# Fitting a helical minibinder to a NodB homology domain

The binder covered a largely acidic surface on a NodB homology domain-containing protein from Halobacteria, where two helices and their adjoining loops presented aspartates and glutamates beside a histidine and a tyrosine. All structures and binding outcomes here were computed, and none was measured.

Target sequence: MASATVCVSYHFDAVSTWLWAFDAWDMPTRHSRGVYGADVGTPRLLDLHDEHDLPSTWCIPGHTIESFPAACEAIADAGHGIQHHGWTHRGPSSYESREAERADIERGIESIVALTGERPTGYASPAWDFSEHTLDILLELGFEWDSSVMAADFTPHYLRRGWRAPADAPYERGEPTDIVELPPSWERDDFPPFTYTWAGPHRMGYTDEEMIFRKWRDQFDWMCEHVDGGVYVLTLHPQVIGQAHRIGRLEELLEHMYSRDGVEFERMATVAKRFREQNPPEAQ

Starting minibinder, 92 residues: MDIEEAKEVLEEIKELAEEAEEMAEDPDADLEEAKELLEEVLEKAKKLLRYLINSKADSPEALEIIRQAKSILRKIKFVYNQVKAEIARREQ

In silico complex, binder last:
Amino acid sequence: MASATVCVSYHFDAVSTWLWAFDAWDMPTRHSRGVYGADVGTPRLLDLHDEHDLPSTWCIPGHTIESFPAACEAIADAGHGIQHHGWTHRGPSSYESREAERADIERGIESIVALTGERPTGYASPAWDFSEHTLDILLELGFEWDSSVMAADFTPHYLRRGWRAPADAPYERGEPTDIVELPPSWERDDFPPFTYTWAGPHRMGYTDEEMIFRKWRDQFDWMCEHVDGGVYVLTLHPQVIGQAHRIGRLEELLEHMYSRDGVEFERMATVAKRFREQNPPEAQ
Amino acid sequence: MDIEEAKEVLEEIKELAEEAEEMAEDPDADLEEAKELLEEVLEKAKKLLRYLINSKADSPEALEIIRQAKSILRKIKFVYNQVKAEIARREQ
């Protein structure tokens, strides 16, 4: 039986996603969906993880840290990892310059340091977007791992830079860097299937929970059977997964995972560090 | 641990939980002592729960022990949070 690792990654966007991703600046009832994540979803999830002694990673926009400090302090006090998710939750491609993007990332670092006393080691990009500058900024600021790129499903690897997609020539993948990628997936994310919006391009949501949770379990089971040392990243949003009808299904899924022989739950920073130690970038 | 041992552990946890709840409700009780007892209940119940889930115990008896352990955890966590809040209020 191959060992496997589950990383539960909470993107604790709270209000920030409604502001910058959905342009809902003057819509307090949309803001209230983010508030629900902080006031209701987060305590439920902290209790769930405490009940089962399961570590997790929380990728938190700086805006969320400064808007909901008590919730973020509770997460830190529970010993969960706290990692970078921008400050504004703007997609990296939306900044007018490299300097503006970098300033947002630096501001997010400051928020995390104020909260935890330590710099973040990892980044999960808002909207899982990269600009042409993002990876260079991460390297310059000393990030050690990323969870934004979906070129693999269960296999950590070194993130590539220098991609090119010319309209009249083949795609160029770029070259590996020293940043460990822990690949996420829209296929292992609660936001697309469960988040309803009244208007706009993302009007899906309210998908049958049994169908979605079964898909996540099937992916996990397949990984355990076919991938030696696989890493399963499950991306969840407190305002989504913390709903009354979903929290118990999450508990059942987590129990299914950790009761399987050779499966561990771990913080993403720990997993990234182990991968680097076992697979040095300058592989000798 | 077999199922009979798990039943015995559950009964011990129930007795301890009852004692902790009574202490938490007593207006004259030492709330720090109640807090410590509640922490002990939570710790023991978590260990029992984790053991049964990891062993993949799925008999009707095992499932009932799991259900009761979860019930105790949720109830005692609620009381524990109330005790912590009261301690904090008295320190103001």

On binder helix 2, Lys46, Leu49, Arg50 and Ile53 ran from target Asp50 across to target Tyr258. On helix 3, Lys70, Arg74 and Lys77 formed salt bridges with target carboxylates, while Leu73 rested against target Glu51. Each design was built from the running best and compared with it.

## The acidic helices and their edge

K70L scored far below the starting design. Binder Lys70 had paired with target Glu251 and Glu255, and the variant could not be placed confidently. Leucine carries no charge, so losing those salt bridges was the likely cost.

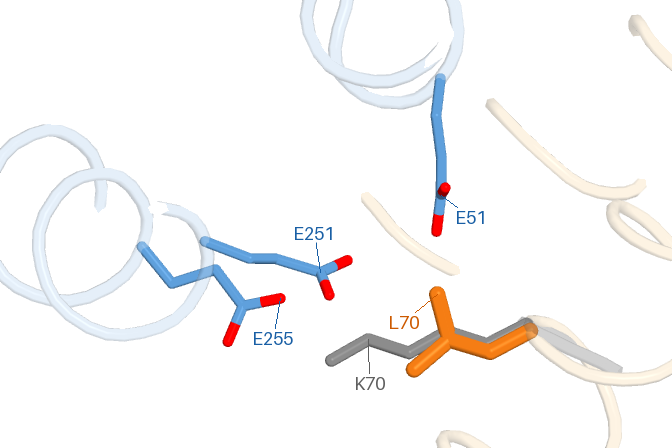
K70L overlaid on the earlier pose, with the old side chain gray, the new one orange, and target Glu51, Glu251 and Glu255 blue. The close-ups each come from a single predicted structure, whose polar contacts are dashed; only those that persist from model to model count as bonds in the text.

R50I greatly reduced predicted binding. Binder Arg50 had hydrogen-bonded to the backbone of target His52 and leaned on Tyr258; with isoleucine, no reliable pose emerged. The starting interface apparently depended on those contacts.

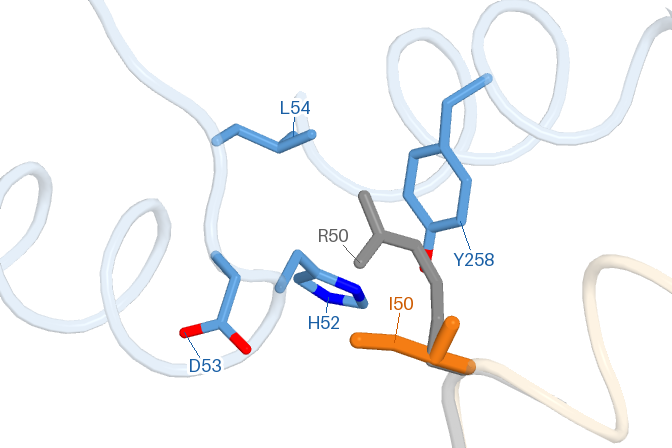
R50I overlaid on the earlier pose, beside target His52, Asp53 and Tyr258.

L73F improved predicted binding and became the running best. Leucine had touched only target Glu51, whereas phenylalanine also covered Asp50. The broader ring may have packed well enough to offset losses at binder Lys46, which gave up its backbone hydrogen bond and packing with target Asp50 and its salt bridge to Asp53.

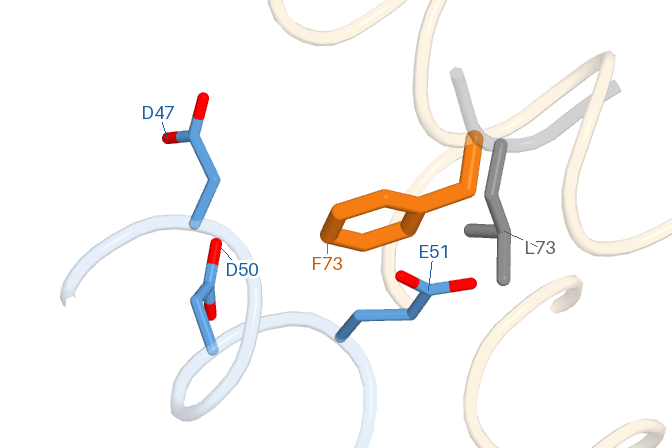
L73F beside target Asp47, Asp50 and Glu51.

R50I/R67A scored far below the running best and gave no dependable pose. Binder Arg50 had bonded to the backbones of target His52 and Asp53 and touched Tyr258. Binder Arg67, on helix 3, had no lasting partner, and removing it did not rescue the isoleucine.

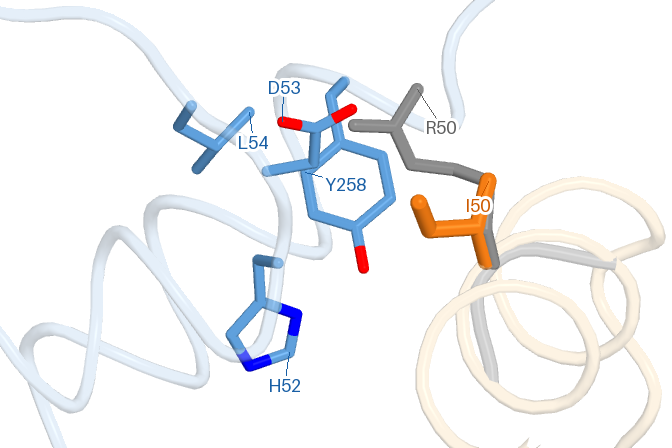
R50I overlaid on the earlier pose, near target His52, Asp53, Leu54 and Tyr258.

## Around target Tyr258

E18A/N54K was predicted to stabilize the complex greatly, and both mutations were carried forward. Binder position 18, on helix 1, made no steady target contact in either form. On helix 2, Asn54 had only grazed target Tyr258 and Ser259, but lysine lay against the tyrosine, a plausible fit for its long, cationic side chain. Binder Arg50 also gained packing on target His52 and Asp53, while binder Lys46 traded packing on target Glu51 for its backbone bond to Asp50.

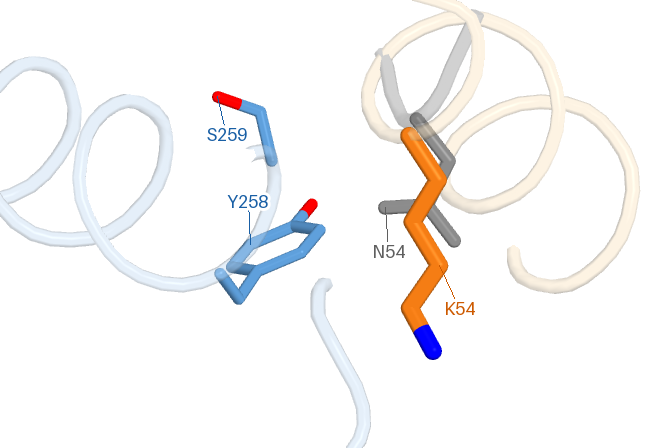
N54K beside target Tyr258 and Ser259.

With R50A/K54G, predicted binding was sharply reduced. Binder Ala50 kept none of arginine's contacts with target His52, Asp53 and Tyr258, and binder Gly54 lost the tyrosine and merely brushed target Ser259. Binder Leu49 also left target His52. Both replacements were probably too short to span the gap.

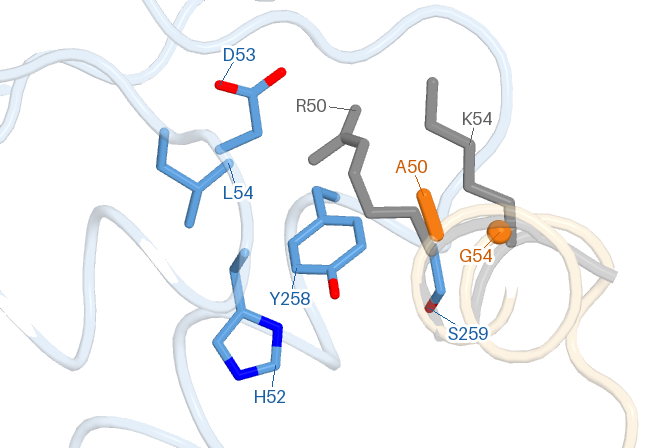
R50A/K54G beside target His52, Asp53, Tyr258 and Ser259.

K54G/F73Q was predicted to destabilize the complex severely, leaving its pose uncertain. The mutations removed both the lysine on target Tyr258 and the ring on target Asp50 and Glu51. Lost packing was a likely cause, though the two contributions could not be separated.

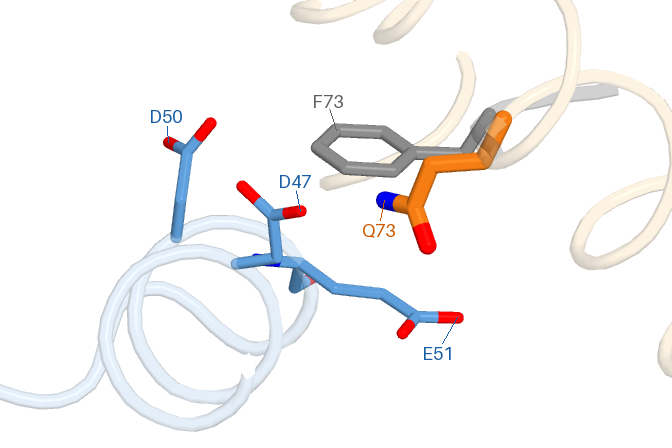
F73Q overlaid on the earlier pose, beside target Asp47, Asp50 and Glu51.

A18E left predicted binding essentially unchanged, and binder Ala18 stayed. Neither side chain held a target contact. Because this reversal retained binder Lys54, it pointed to N54K as the source of the earlier large gain.

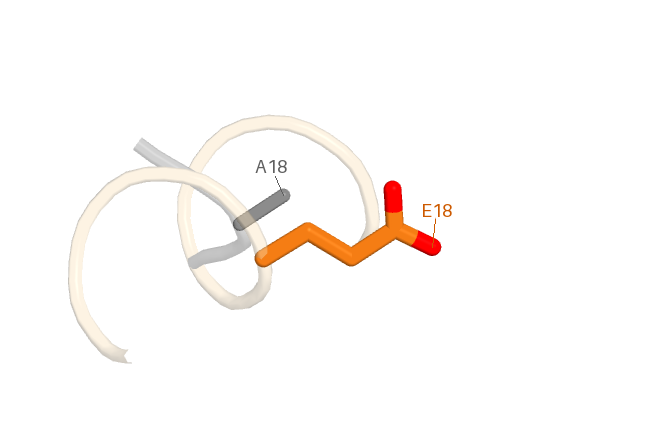
A18E, with no target residue close enough to draw.

## The binder's loop and the charged face

L49F/K56R scored below the running best. Binder Phe49 touched target Glu51 and His52, as leucine had. In the binder's loop, Lys56 had skimmed target Ser259, Arg260 and Asp261; arginine bonded to the Ser259 backbone but approached the like charge of Arg260. Repulsion, or packing lost by binder Arg50 and Phe73, may have outweighed new contacts from binder Lys46 and Arg74.

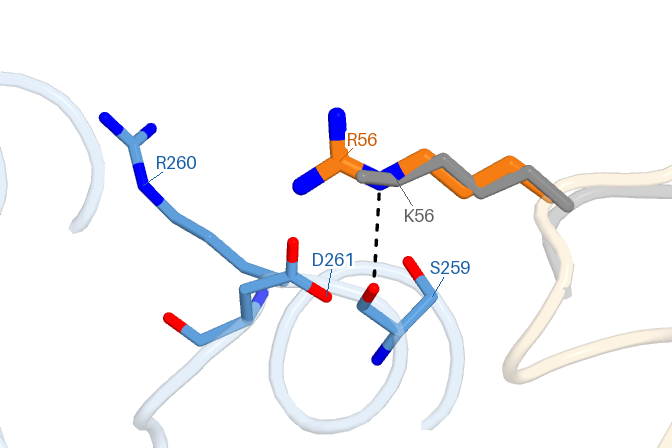
K56R beside target Ser259, Arg260 and Asp261.

R50E/R74E greatly reduced predicted binding, and no convincing complex was modelled. Binder Arg74 had bridged target Glu51 and Glu251, and binder Arg50 had lain against target His52, Asp53 and Tyr258. The acidic surface probably repelled the new carboxylates.

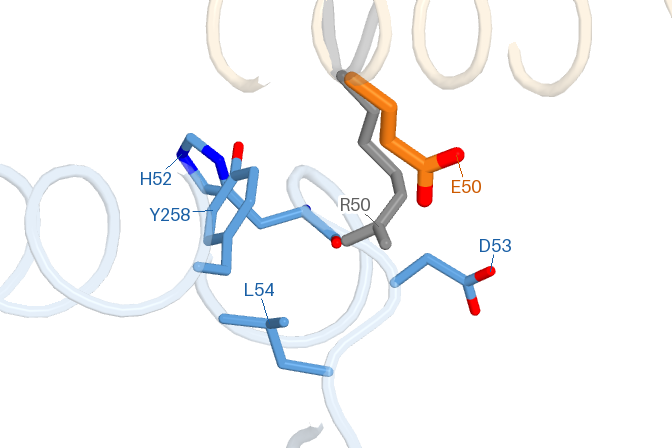
R50E overlaid on the earlier pose, beside target His52, Asp53 and Tyr258.

R50G/K70R scored far below the running best. Binder Arg70 preserved the salt bridges to target Glu251 and Glu255, though not lysine's packing on Glu251. Binder Gly50 held no contact, and binder Leu49 and Lys54 slipped off target His52 and Tyr258, respectively. This suggested, without isolating it, that a side chain at binder position 50 supported its neighbours.

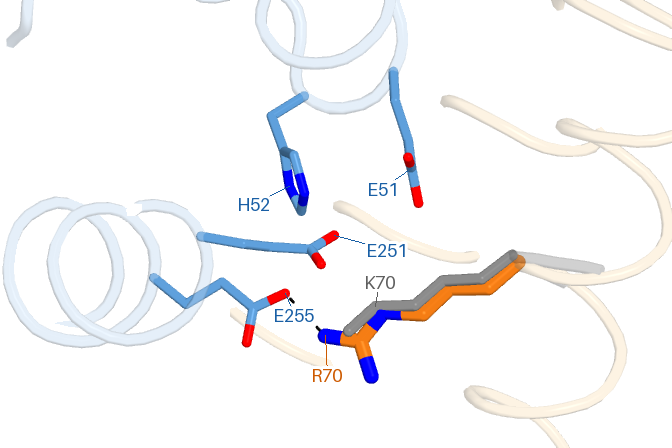
K70R beside target Glu51, His52, Glu251 and Glu255.

## Over target Asp50 and Glu51

K46R/F73Y scored about level with the running best and was not kept. Binder Arg46 retained lysine's bonds to target Asp50 and added packing there and on Glu51 and Asp53. Binder Tyr73 kept the ring contacts and added hydrogen bonds to target Asp50 and the Glu51 backbone. The contacts did not explain the lack of gain.

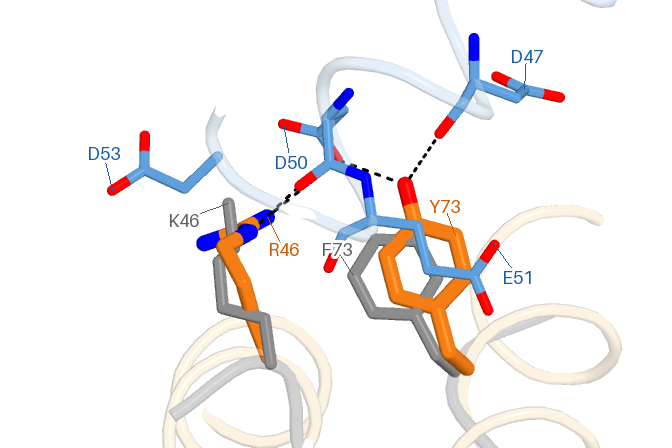
K46R/F73Y beside target Asp47, Asp50, Glu51 and Asp53.

F73M/R74H was predicted to destabilize the complex. Methionine touched target Glu51 but no longer Asp50, and histidine lost arginine's salt bridges to target Glu51 and Glu251. Being shorter and mostly neutral, histidine seemed a poor partner for these acids, although either mutation could have contributed.

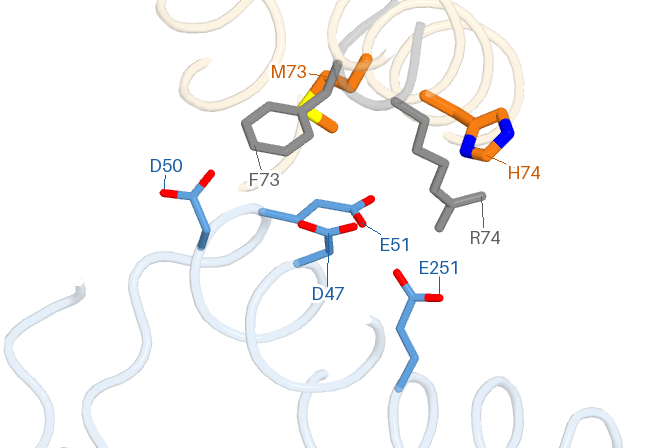
F73M/R74H beside target Asp50, Glu51 and Glu251.

## Along binder helix 2 and its neighbours

For I53R/K70R, predicted binding was greatly reduced and the pose was unreliable. Binder Ile53 had nestled against target Glu255 and Tyr258, while binder Lys70 paired with target Glu251 and Glu255. Since Arg70 had previously preserved those bridges, suspicion fell on exchanging the compact isoleucine for a long, charged chain.

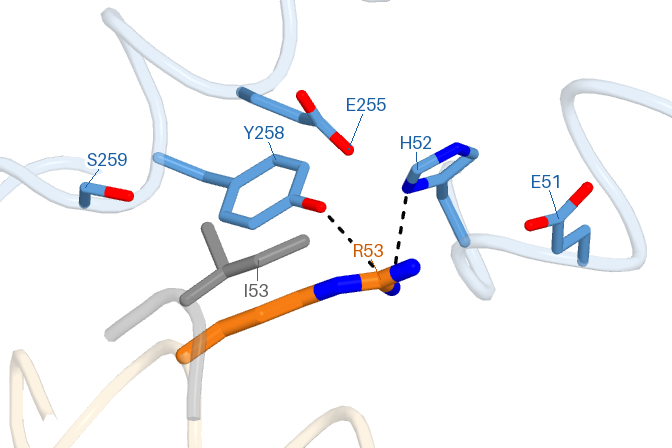
I53R beside target His52, Glu255, Tyr258 and Ser259.

K56N left predicted binding about the same, so the lysine stayed. Asparagine replaced glancing contacts around target Ser259 with a hydrogen bond to its backbone. At this edge, such a bond may have been worth little more than one to water.

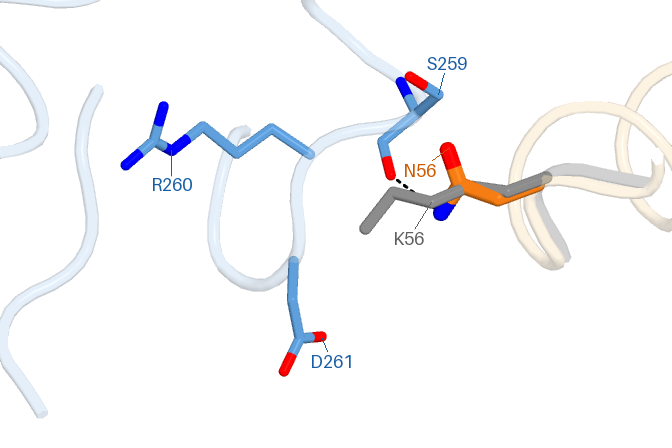
K56N beside target Ser259, Arg260 and Asp261.

I53H/R74L was predicted to destabilize the complex strongly, and the binder found no clear placement. A polar ring replaced the isoleucine on target Glu255 and Tyr258, while leucine could not reproduce arginine's salt bridges to target Glu51 and Glu251. Either mismatch might have been responsible.

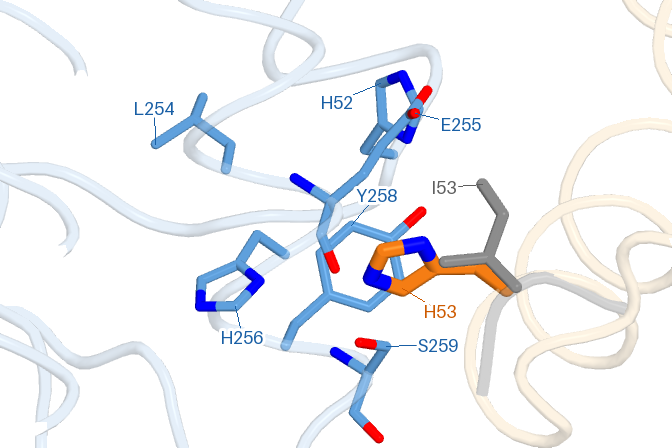
I53H overlaid on the earlier pose, beside target His52, Glu255 and Tyr258.

R50I/R67A scored above the running best and was adopted. Binder Ile50 packed against target His52 and Asp53, giving up arginine's backbone hydrogen bond and its contact with target Tyr258. Binder position 67 still had no steady partner, so the contacts did not explain the gain, and neither mutation could be credited alone. The same pair had scored far lower before E18A/N54K. Perhaps binder Lys54, by holding the tyrosine, had made Arg50 dispensable, provided its replacement was large enough to pack.

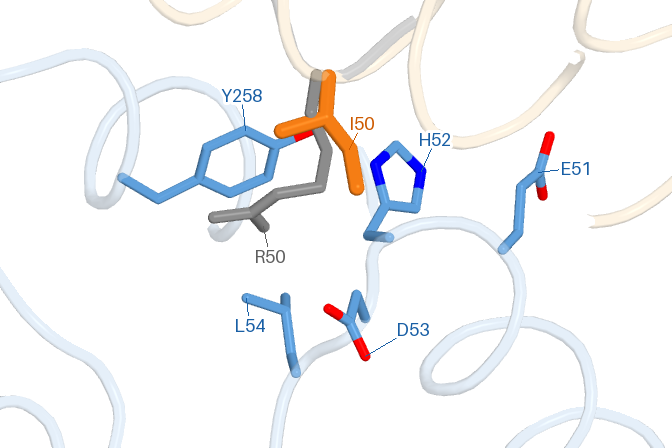
R50I beside target Glu51, His52, Asp53 and Tyr258.

## The interface as a whole

The best design overall carried E18A/R50I/N54K/R67A/L73F. It scored far above the start, with a confidently predicted interface.

Its sequence: MDIEEAKEVLEEIKELAAEAEEMAEDPDADLEEAKELLEEVLEKAKKLLIYLIKSKADSPEALEIIAQAKSIFRKIKFVYNQVKAEIARREQ

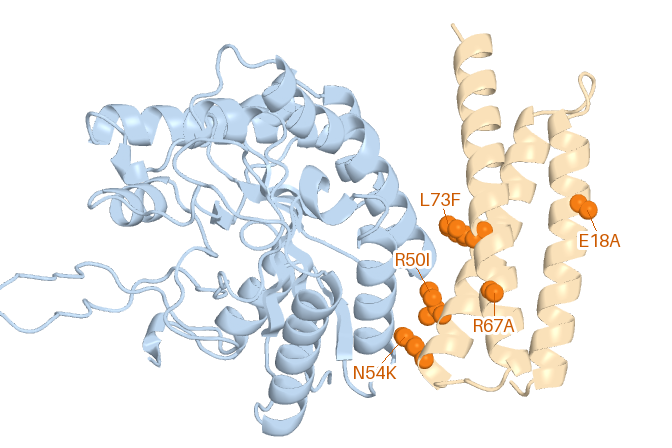
The whole final complex, with the target pale blue, the binder pale orange and side chains that differ from the start as orange spheres.

The predictions favored positive side chains facing the target's acids: binder Lys70 at target Glu251 and Glu255, and binder Arg74 at target Glu51 and Glu251. Binder Lys46 and Lys77 paired with target Asp50, though the need for their charges was untested. Among these charges, the models preferred an aromatic ring at binder position 73 over target Asp50 and Glu51, and binder Ile53 and Lys54 against target Tyr258.

At binder position 50, they favored enough bulk to reach target His52 and Asp53, with isoleucine serving only in a design that also had Lys54. They disfavored designs that neutralized or reversed the charges at binder positions 70 and 74, shrank 50 or 54, or made 53 polar. Extra hydrogen bonds from binder positions 56 and 73 brought no predicted benefit.